Target, a lipoprotein from Bacillales: MFTGCSVDEVIRVGTPFGDNGTEGVKFHNEMKDSESIEALRKVIDKVKEIEKPEDLDKEPKIFFSLDIPKEGIAEIRLYVWYQDDGSSILYNDGSDSYFTLTKKQTKELKSILE

Starting nanobody (VHH): QVQLAESGGGLVQPGGSLRLSCSASGGDDPPLAMGWYRQAPGKQRELVASIKNGGGVITNYADSVKGRFTISRDNVEKRVYLEMNNLKPEDTAVYYCNAEIKVYNYWGQGTQVTVSS

The two are predicted to dock like this:
Amino acid sequence: MFTGCSVDEVIRVGTPFGDNGTEGVKFHNEMKDSESIEALRKVIDKVKEIEKPEDLDKEPKIFFSLDIPKEGIAEIRLYVWYQDDGSSILYNDGSDSYFTLTKKQTKELKSILE
Amino acid sequence: QVQLAESGGGLVQPGGSLRLSCSASGGDDPPLAMGWYRQAPGKQRELVASIKNGGGVITNYADSVKGRFTISRDNVEKRVYLEMNNLKPEDTAVYYCNAEIKVYNYWGQGTQVTVSS
């Protein structure tokens, strides 16, 4: 049980820019409702780890995070590429790890983030 | 339920050394990476050093600590260490252990490092 304080979480969504998205992220959406946060966790729990893709586009399409602003931390920070087959590649730059979602799961992700 | 425990912080004079330790416990999946971040008053939390598996030991360091800090790990005990040498006043911060397990980042409570005359 938490110490009796709820953790105020926020989903932040943005577009990476500059040199493979390394110069920054331009944020354009935030969601704080528990329904969106719970849906995000359910989709993201389905990722499967993969090896670094060989032919990934230079620029990720989107970045999102699940933040705890009072703590100054992020529970989730992922860069996303959408693939031609409808699937997605997700990248955590902290661990240099890559993950994938199926076409169905990617549609679920988009519906939460857009 | 993943828990991270840090130790080894303290007060030292400039030029001194400290060794931080962090252990990860709980959860079913092994960490993909472990590392150290630090946060000085009024600043954002920044990466200090990280270590991950990738066909060997892959490390990454903030430019400000290269050559002075060394990260290492003990995969059997899910433990990570940060050896900090030639400490400077600007290294003063709370140091947080971090572990990435799947897509989630887990954080310790932090250990204070103070470098002062």
């Amino acid at each position: 049980m938490f110490t009796g304080c709820s953790v105020d979480e926020v989903i932040r969504v943005g577009t990476p820019f500059g040199d493979n998205g390394t110069e920054g992220v331009k944020f354009h959406n935030e969601m704080k409702d528990s329904e969106s946060i719970e849906a995000l966790r359910k989709v993201i729990d389905k990722v499967k780890e993969i090896e670094k893709p060989e032919d990934l586009d230079k620029e990720p399409k989107i970045f999102f995070s699940l933040d705890i602003p009072k703590e100054g931390i992020a529970e989730i920070r992922l860069y996303v590429w959408y693939q031609d087959d409808g699937s997605s590649i997700l990248y955590n730059d902290g661990s240099d790890s890559y993950f994938t979602l199926t076409k169905k799961q990617t549609k679920e992700l988009k519906s939460i983030l857009e | 339920q993943v828990q991270l425990a840090e130790s080894g912080g303290g007060l030292v004079q400039p030029g001194g050394s400290l060794r931080l330790s962090c252990s990860a416990s709980g959860g079913d999946d092994p960490p993909l990476a472990m590392g150290w971040y630090r946060q000085a008053p009024g600043k954002q939390r920044e990466l200090v050093a990280s270590i991950k598996n990738g066909g060997g030991v892959i490390t990454n360091y903030a430019d400000s600590v290269k050559g002075r800090f060394t990260i290492s790990r003990d995969n059997v005990e899910k433990r990570v260490y940060l050896e900090m040498n030639n400490l400077k006043p600007e290294d003063t911060a709370v140091y947080y252990c971090n572990a990435e397990i799947k897509v989630y980042n887990y954080w310790g409570q932090g250990t204070q490092v103070t470098v002062s005359s």

The site on the target took in strand residues G72 to L78, N92, D96, S97 and F99, helical residues R41, I44, D45 and E71, and loop residues V47, E49, I50, G94 and S95. Numbering is sequential along each chain, with no antibody scheme. All structures and binding outcomes here were predicted, not measured.

The starting nanobody, the first lead, made most of its contacts through CDR3. Its V103 sat against a hydrophobic patch of target I44, V47, L78 and F99. Its E100 hydrogen-bonded to target N92 and S95, its Y104 to D45, and its N105 backbone to that of E75.

## Mutant 1

L32→R/E100→R/V103→A/N105→S: predicted binding deteriorated versus the current lead. No reliable pose emerged, so only the old contacts offered clues. Alanine would fill less of the target's hydrophobic patch, and arginine at binder position 100 put a long cation where an acid had accepted hydrogen bonds. Either could have contributed.

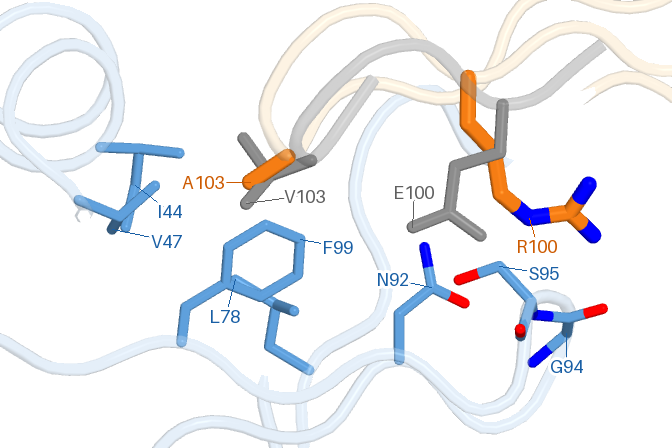
V103→A and E100→R near target I44, V47, L78, N92, S95 and F99, with old side chains gray, new ones orange and target residues blue. These views use one predicted model apiece and draw its polar contacts as dashes; only those that persist from model to model count as bonds in the text.

## Mutant 2

The effect of G54→R/Y104→W on predicted binding was positive. In CDR2, glycine had made no steady contact, whereas arginine formed a salt bridge with target E49 and rested on S97. In CDR3, tryptophan kept tyrosine's contacts with target D45 and I76, and its larger ring also reached R41, I44, L66 and E75. Either gain could explain the result, and both mutations were carried into the new lead.

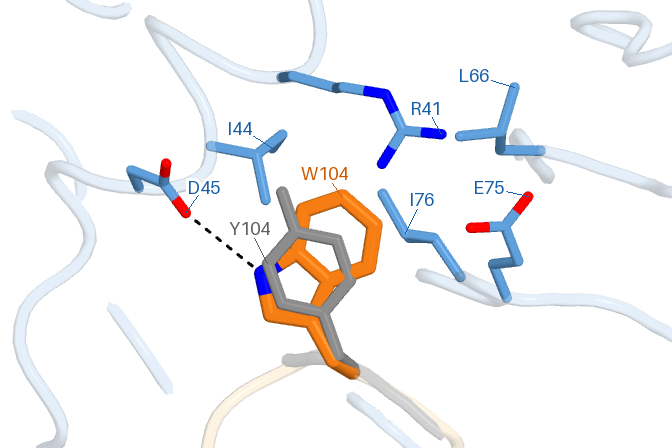
Y104→W among target R41, I44, D45, L66, E75 and I76.

## Mutant 3

The sequence containing K52→S/R54→N/N105→W was predicted to bind more loosely than the current lead. In CDR2, serine only grazed target S95, where lysine had packed, and asparagine traded the E49 salt bridge for a hydrogen bond to the D96 backbone. Tryptophan added contacts with target R77, G94 and N92, apparently too little to compensate.

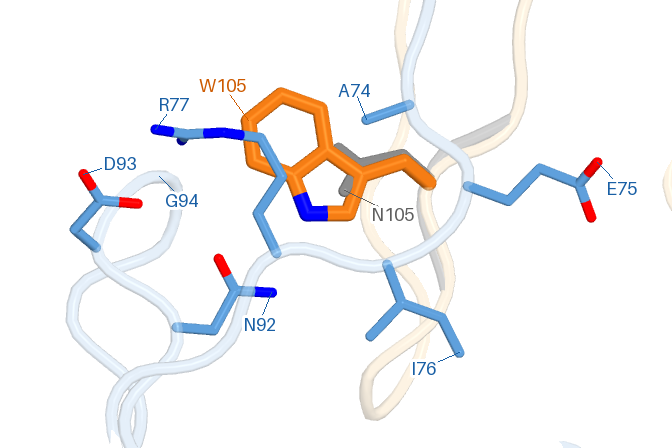
N105→W beside target E75, R77, N92 and G94.

## Mutant 4

The L32→R/R54→P/V103→A/N105→Q variant's predicted affinity decreased. Proline lost the salt bridge to target E49, although the new arginine in CDR1 formed one of its own. Alanine still touched target L78 and F99 but fell short of I44 and V47, while glutamine preserved the E75 contacts. The emptier hydrophobic patch was one plausible cost.

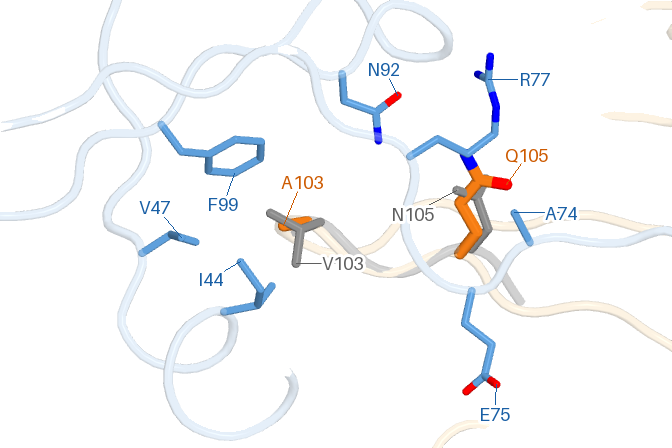
V103→A and N105→Q with target I44, V47, E75 and F99.

## Mutant 5

L32→F/N105→L, computed against the current lead, came out negative for binding. Phenylalanine lay on target E49 instead of S95, and leucine kept the E75 contacts. Binder S50 and K52 gained hydrogen bonds to the target backbone, but binder A33 and E100 each lost a contact with target S95, and R54 left S97. The larger ring may have disturbed the fit around that loop.

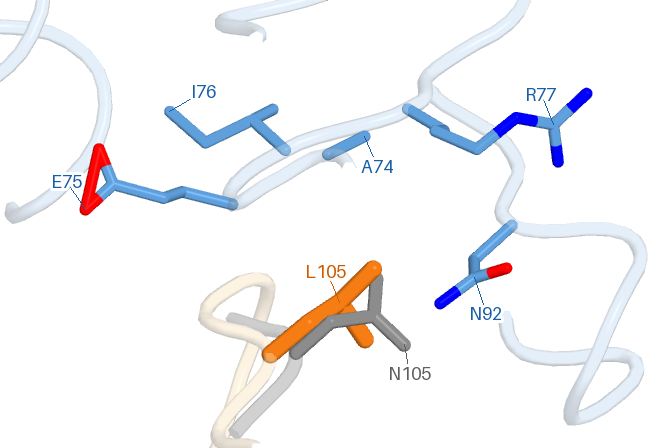
N105→L beside target A74, E75 and I76.

## Mutant 6

E100→Q/K102→V/V103→I/W104→N: predicted binding deteriorated sharply, and the nanobody could not be placed with confidence. The mutations altered much of the CDR3 contact surface at once. Asparagine was unlikely to cover what tryptophan had, from target R41 and I44 across to I76, but no single mutation could be blamed.

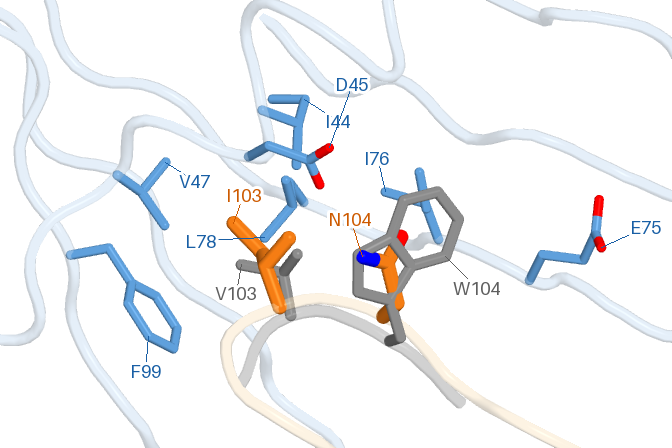
V103→I and W104→N near target I44, D45, V47, I76 and L78.

## Mutant 7

The effect of L32→N/K52→P/E100→D/V103→I on predicted binding was strongly negative, with no dependable pose. Binder L32, K52 and E100 had all touched target S95, so that loop had three neighbors changed together. Proline could also have strained CDR2, since it restricts the backbone and lacks an amide hydrogen.

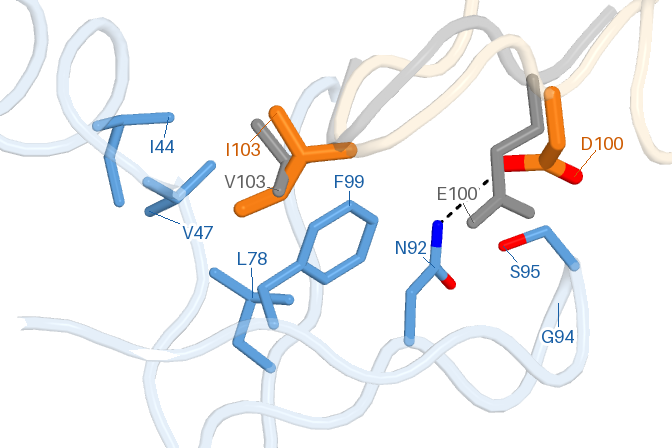
V103→I and E100→D near target V47, L78, N92, S95 and F99.

## Mutant 8

The sequence containing K102→L/V103→N was predicted to bind far more loosely, and its position on the target was uncertain. The lysine had only brushed the target, whereas the valine had been nestled against I44, V47, L78 and F99. A polar amide there would shed water with few hydrogen-bond partners in return, making V103→N the likelier cause, though it was not tested alone.

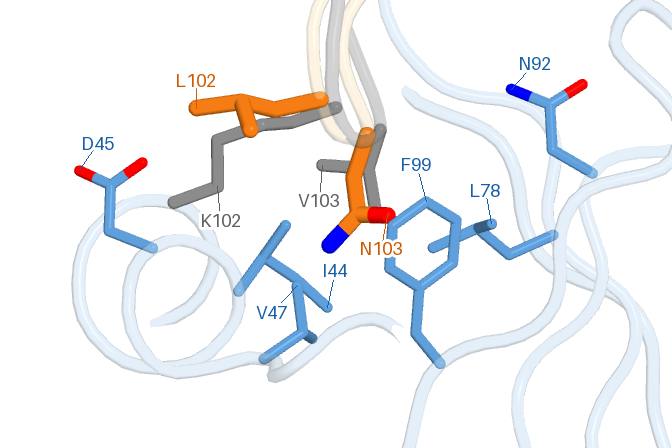
V103→N and K102→L, laid onto the earlier design's pose, near target I44, V47, L78 and F99.

## Mutant 9

The K52→I/E100→N/W104→R/N105→Q variant's predicted affinity increased. Arginine gave up tryptophan's hydrophobic contacts but formed salt bridges with target D45 and E75, which may have offset lying near the like-charged R41. Asparagine kept the hydrogen bond to target N92 and packed on G94 and S95, though it lost the hydrogen bonds to S95. Isoleucine stayed on target S95, and glutamine retained the backbone bond to E75.

Removing an acid near this acid-rich surface may also have helped. All four mutations were carried into the new lead.

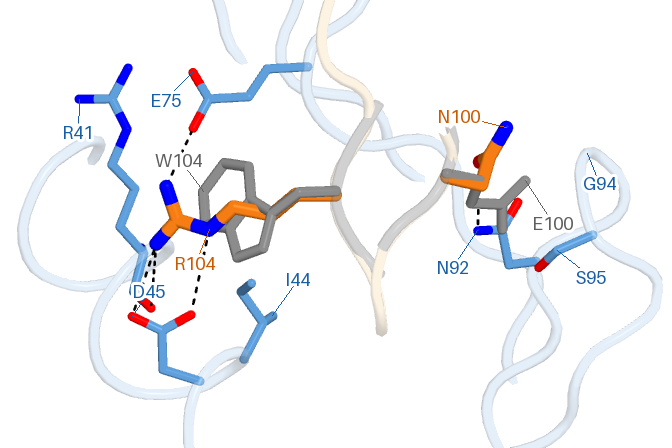
W104→R and E100→N with target R41, D45, E75, N92, G94 and S95.

## Mutant 10

N100→R/K102→E, computed against the current lead, came out strongly negative for binding. No trustworthy pose was found. Arginine may have been too bulky for asparagine's place against target N92, G94 and S95, and glutamate put a negative charge where lysine had skimmed target D45.

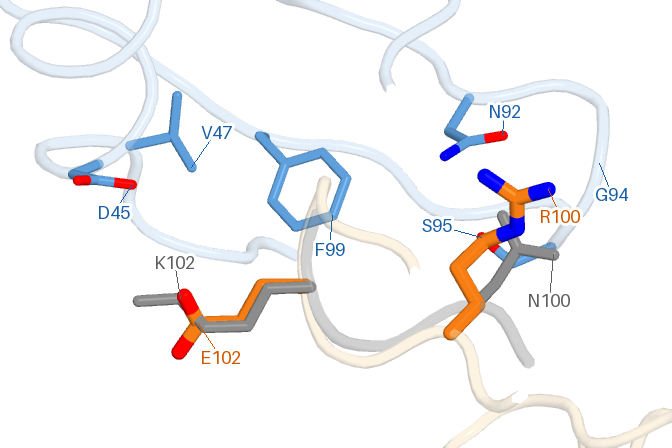
N100→R and K102→E near target D45, N92, G94 and S95.

## Mutant 11

L32→Y/I52→V/K102→M/V103→I: predicted binding deteriorated versus the current lead. Tyrosine added a hydrogen bond to target E49 and packing on S97 and F99. Valine and isoleucine touched the same target residues as their predecessors, and methionine, like lysine, made only glancing contact. The contacts did not explain the decline.

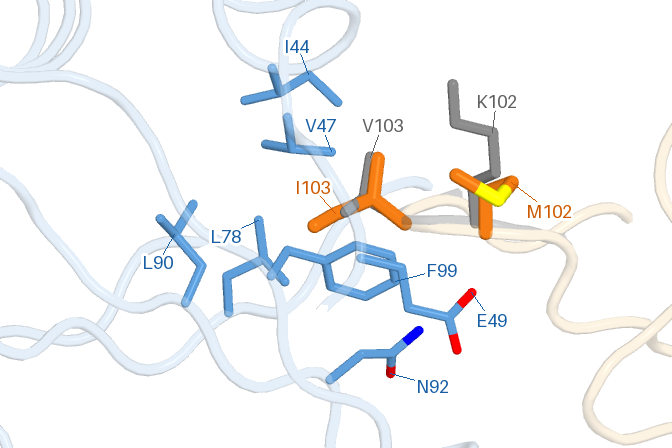
V103→I and K102→M near target I44, V47, L78 and F99.

## Mutant 12

The effect of R54→H/N100→G/R104→V on predicted binding was strongly negative, and no convincing pose remained. Valine could not form the salt bridges to target D45 and E75, and glycine had no side chain to offer N92. Those losses probably mattered more than the change in CDR2, where arginine had only packed on target D96 in this lead.

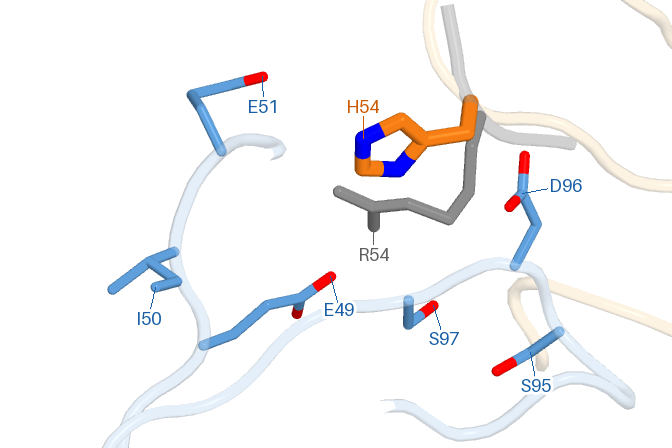
R54→H near target E49, S95, D96 and S97.

## Mutant 13

The sequence containing I101→V/K102→M/Q105→N was predicted to bind more loosely. Binder position 101 had no steady contact before or after. Methionine settled on target F99, and asparagine added a hydrogen bond to the A74 backbone. However, framework W107 lost its own bond to that backbone, and binder N100 came off target G94. A small rearrangement of CDR3 may have outweighed the gains.

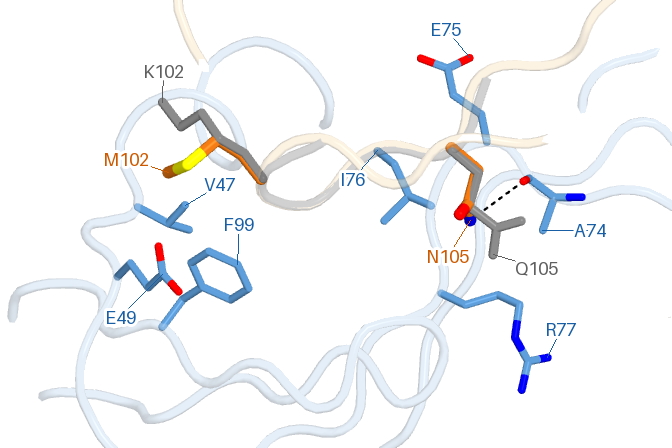
K102→M and Q105→N with target A74, E75 and F99.

## Mutant 14

The L32→G/N100→D/V103→I variant's predicted affinity decreased greatly. Glycine lost leucine's packing on target E49 and S95 and may have loosened CDR1. Aspartate kept the hydrogen bond to target N92 but lost G94 and brought a negative charge back to the interface. Isoleucine touched the same patch as valine, so the visible losses lay at the other two positions.

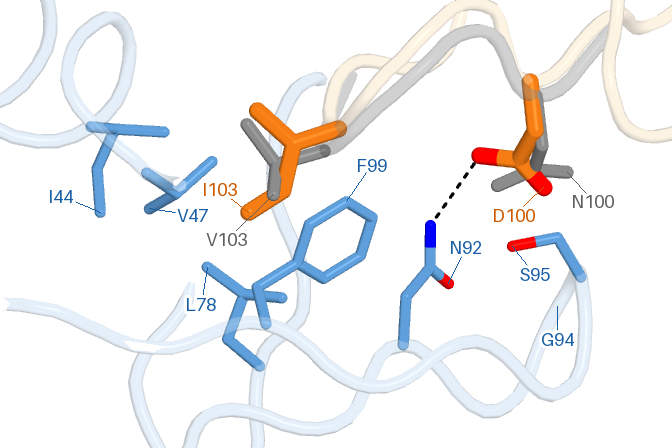
V103→I and N100→D with target I44, V47, L78, N92, G94 and S95.

## Mutant 15

L32→V/N100→G/R104→A, computed against the current lead, came out strongly negative for binding. Valine and glycine only skimmed the target around S95, and alanine forfeited both salt bridges. The nanobody shifted, gaining CDR3 backbone hydrogen bonds to target R77, N92 and S95, while its R45, I52 and V103 lost target I73, S95 and V47, respectively. The smaller side chains seemed unable to hold the earlier pose.

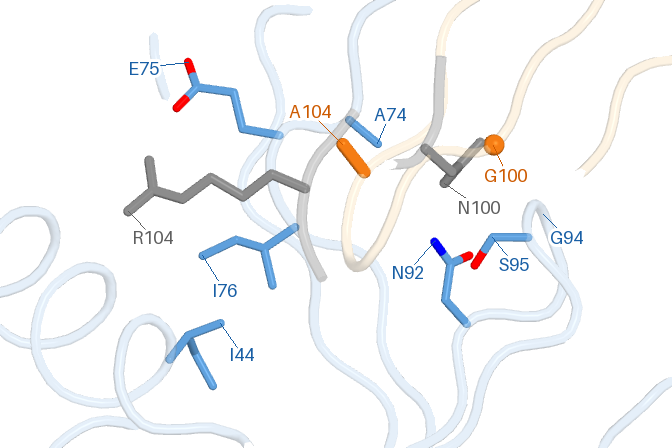
R104→A and N100→G near target E75, N92, G94 and S95.

## Mutant 16

L32→I/I52→F/V103→I/Q105→H: predicted binding deteriorated sharply, leaving no reliable pose. Phenylalanine may have crowded target S95, where isoleucine had packed, and the branching of isoleucine may have suited binder position 32 less well than leucine's shape. Without a pose, the cause stayed open.

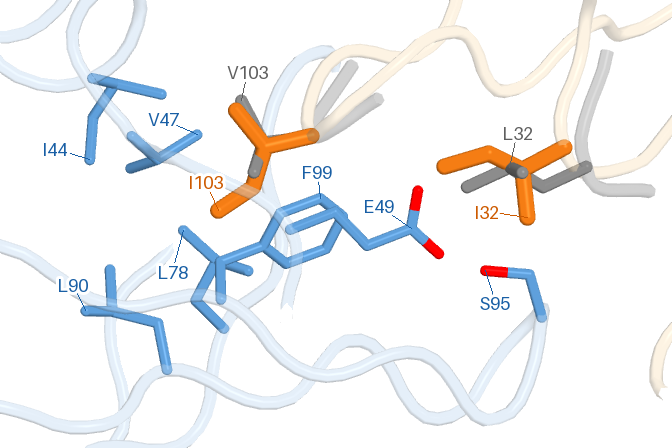
V103→I and L32→I near target I44, V47, E49, L78, S95 and F99.

## Mutant 17

The effect of D29→Y/N53→F/K102→M on predicted binding was positive. Methionine replaced lysine's glancing contacts with packing on target F99, a good partner for a flexible nonpolar chain, and its backbone hydrogen-bonded to N92. Binder positions 29 and 53, in CDR1 and CDR2, had no steady target contact before or after, though they might have acted through loop shape or charge. K102→M had also appeared in two mutants that fell behind, so it could not take sole credit. All three mutations were kept.

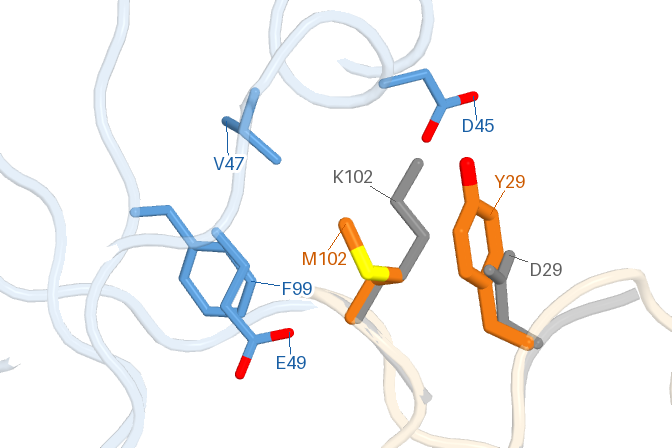
K102→M and D29→Y, shown with target D45, V47, E49 and F99.

## Final design

Mutant 17 was the best design overall, with a confidently modelled interface and much better predicted binding than the start. It carried D29→Y/K52→I/N53→F/G54→R/E100→N/K102→M/Y104→R/N105→Q.

Final sequence: QVQLAESGGGLVQPGGSLRLSCSASGGDYPPLAMGWYRQAPGKQRELVASIIFRGGVITNYADSVKGRFTISRDNVEKRVYLEMNNLKPEDTAVYYCNANIMVRQYWGQGTQVTVSS

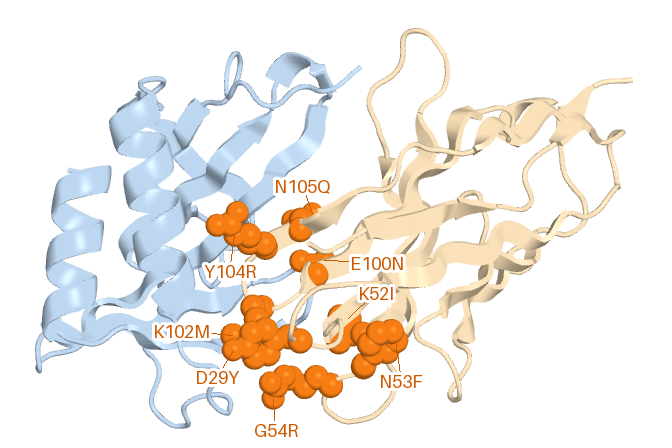
The whole final complex, with the target pale blue, the binder pale orange and side chains that differ from the start as orange spheres.

## What the target wants

The predictions favored an interface carried by CDR3, although mutations always came in groups and each preference is an inference. Valine at binder position 103 suited the patch of target I44, V47, L78 and F99. Every mutant with alanine, asparagine or even isoleucine there fell behind. Position 104 favored a long or large side chain able to bond to target D45, with arginine also reaching E75. Position 100 favored a compact, neutral amide against target N92, G94 and S95, and methionine at 102 could cover F99.

Binder position 105 paired with target E75 through its backbone, a bond that several side chains preserved. Framework R45 and W107 covered target I73. In the other loops, the predictions favored leucine at 32 and isoleucine at 52 against target S95, and arginine at 54 within reach of E49.

The changes to avoid, by these predictions, were any replacement tried for binder L32 or V103, glycine, aspartate or arginine at 100, and small side chains at 104. Extra contacts alone did not guarantee better predicted binding.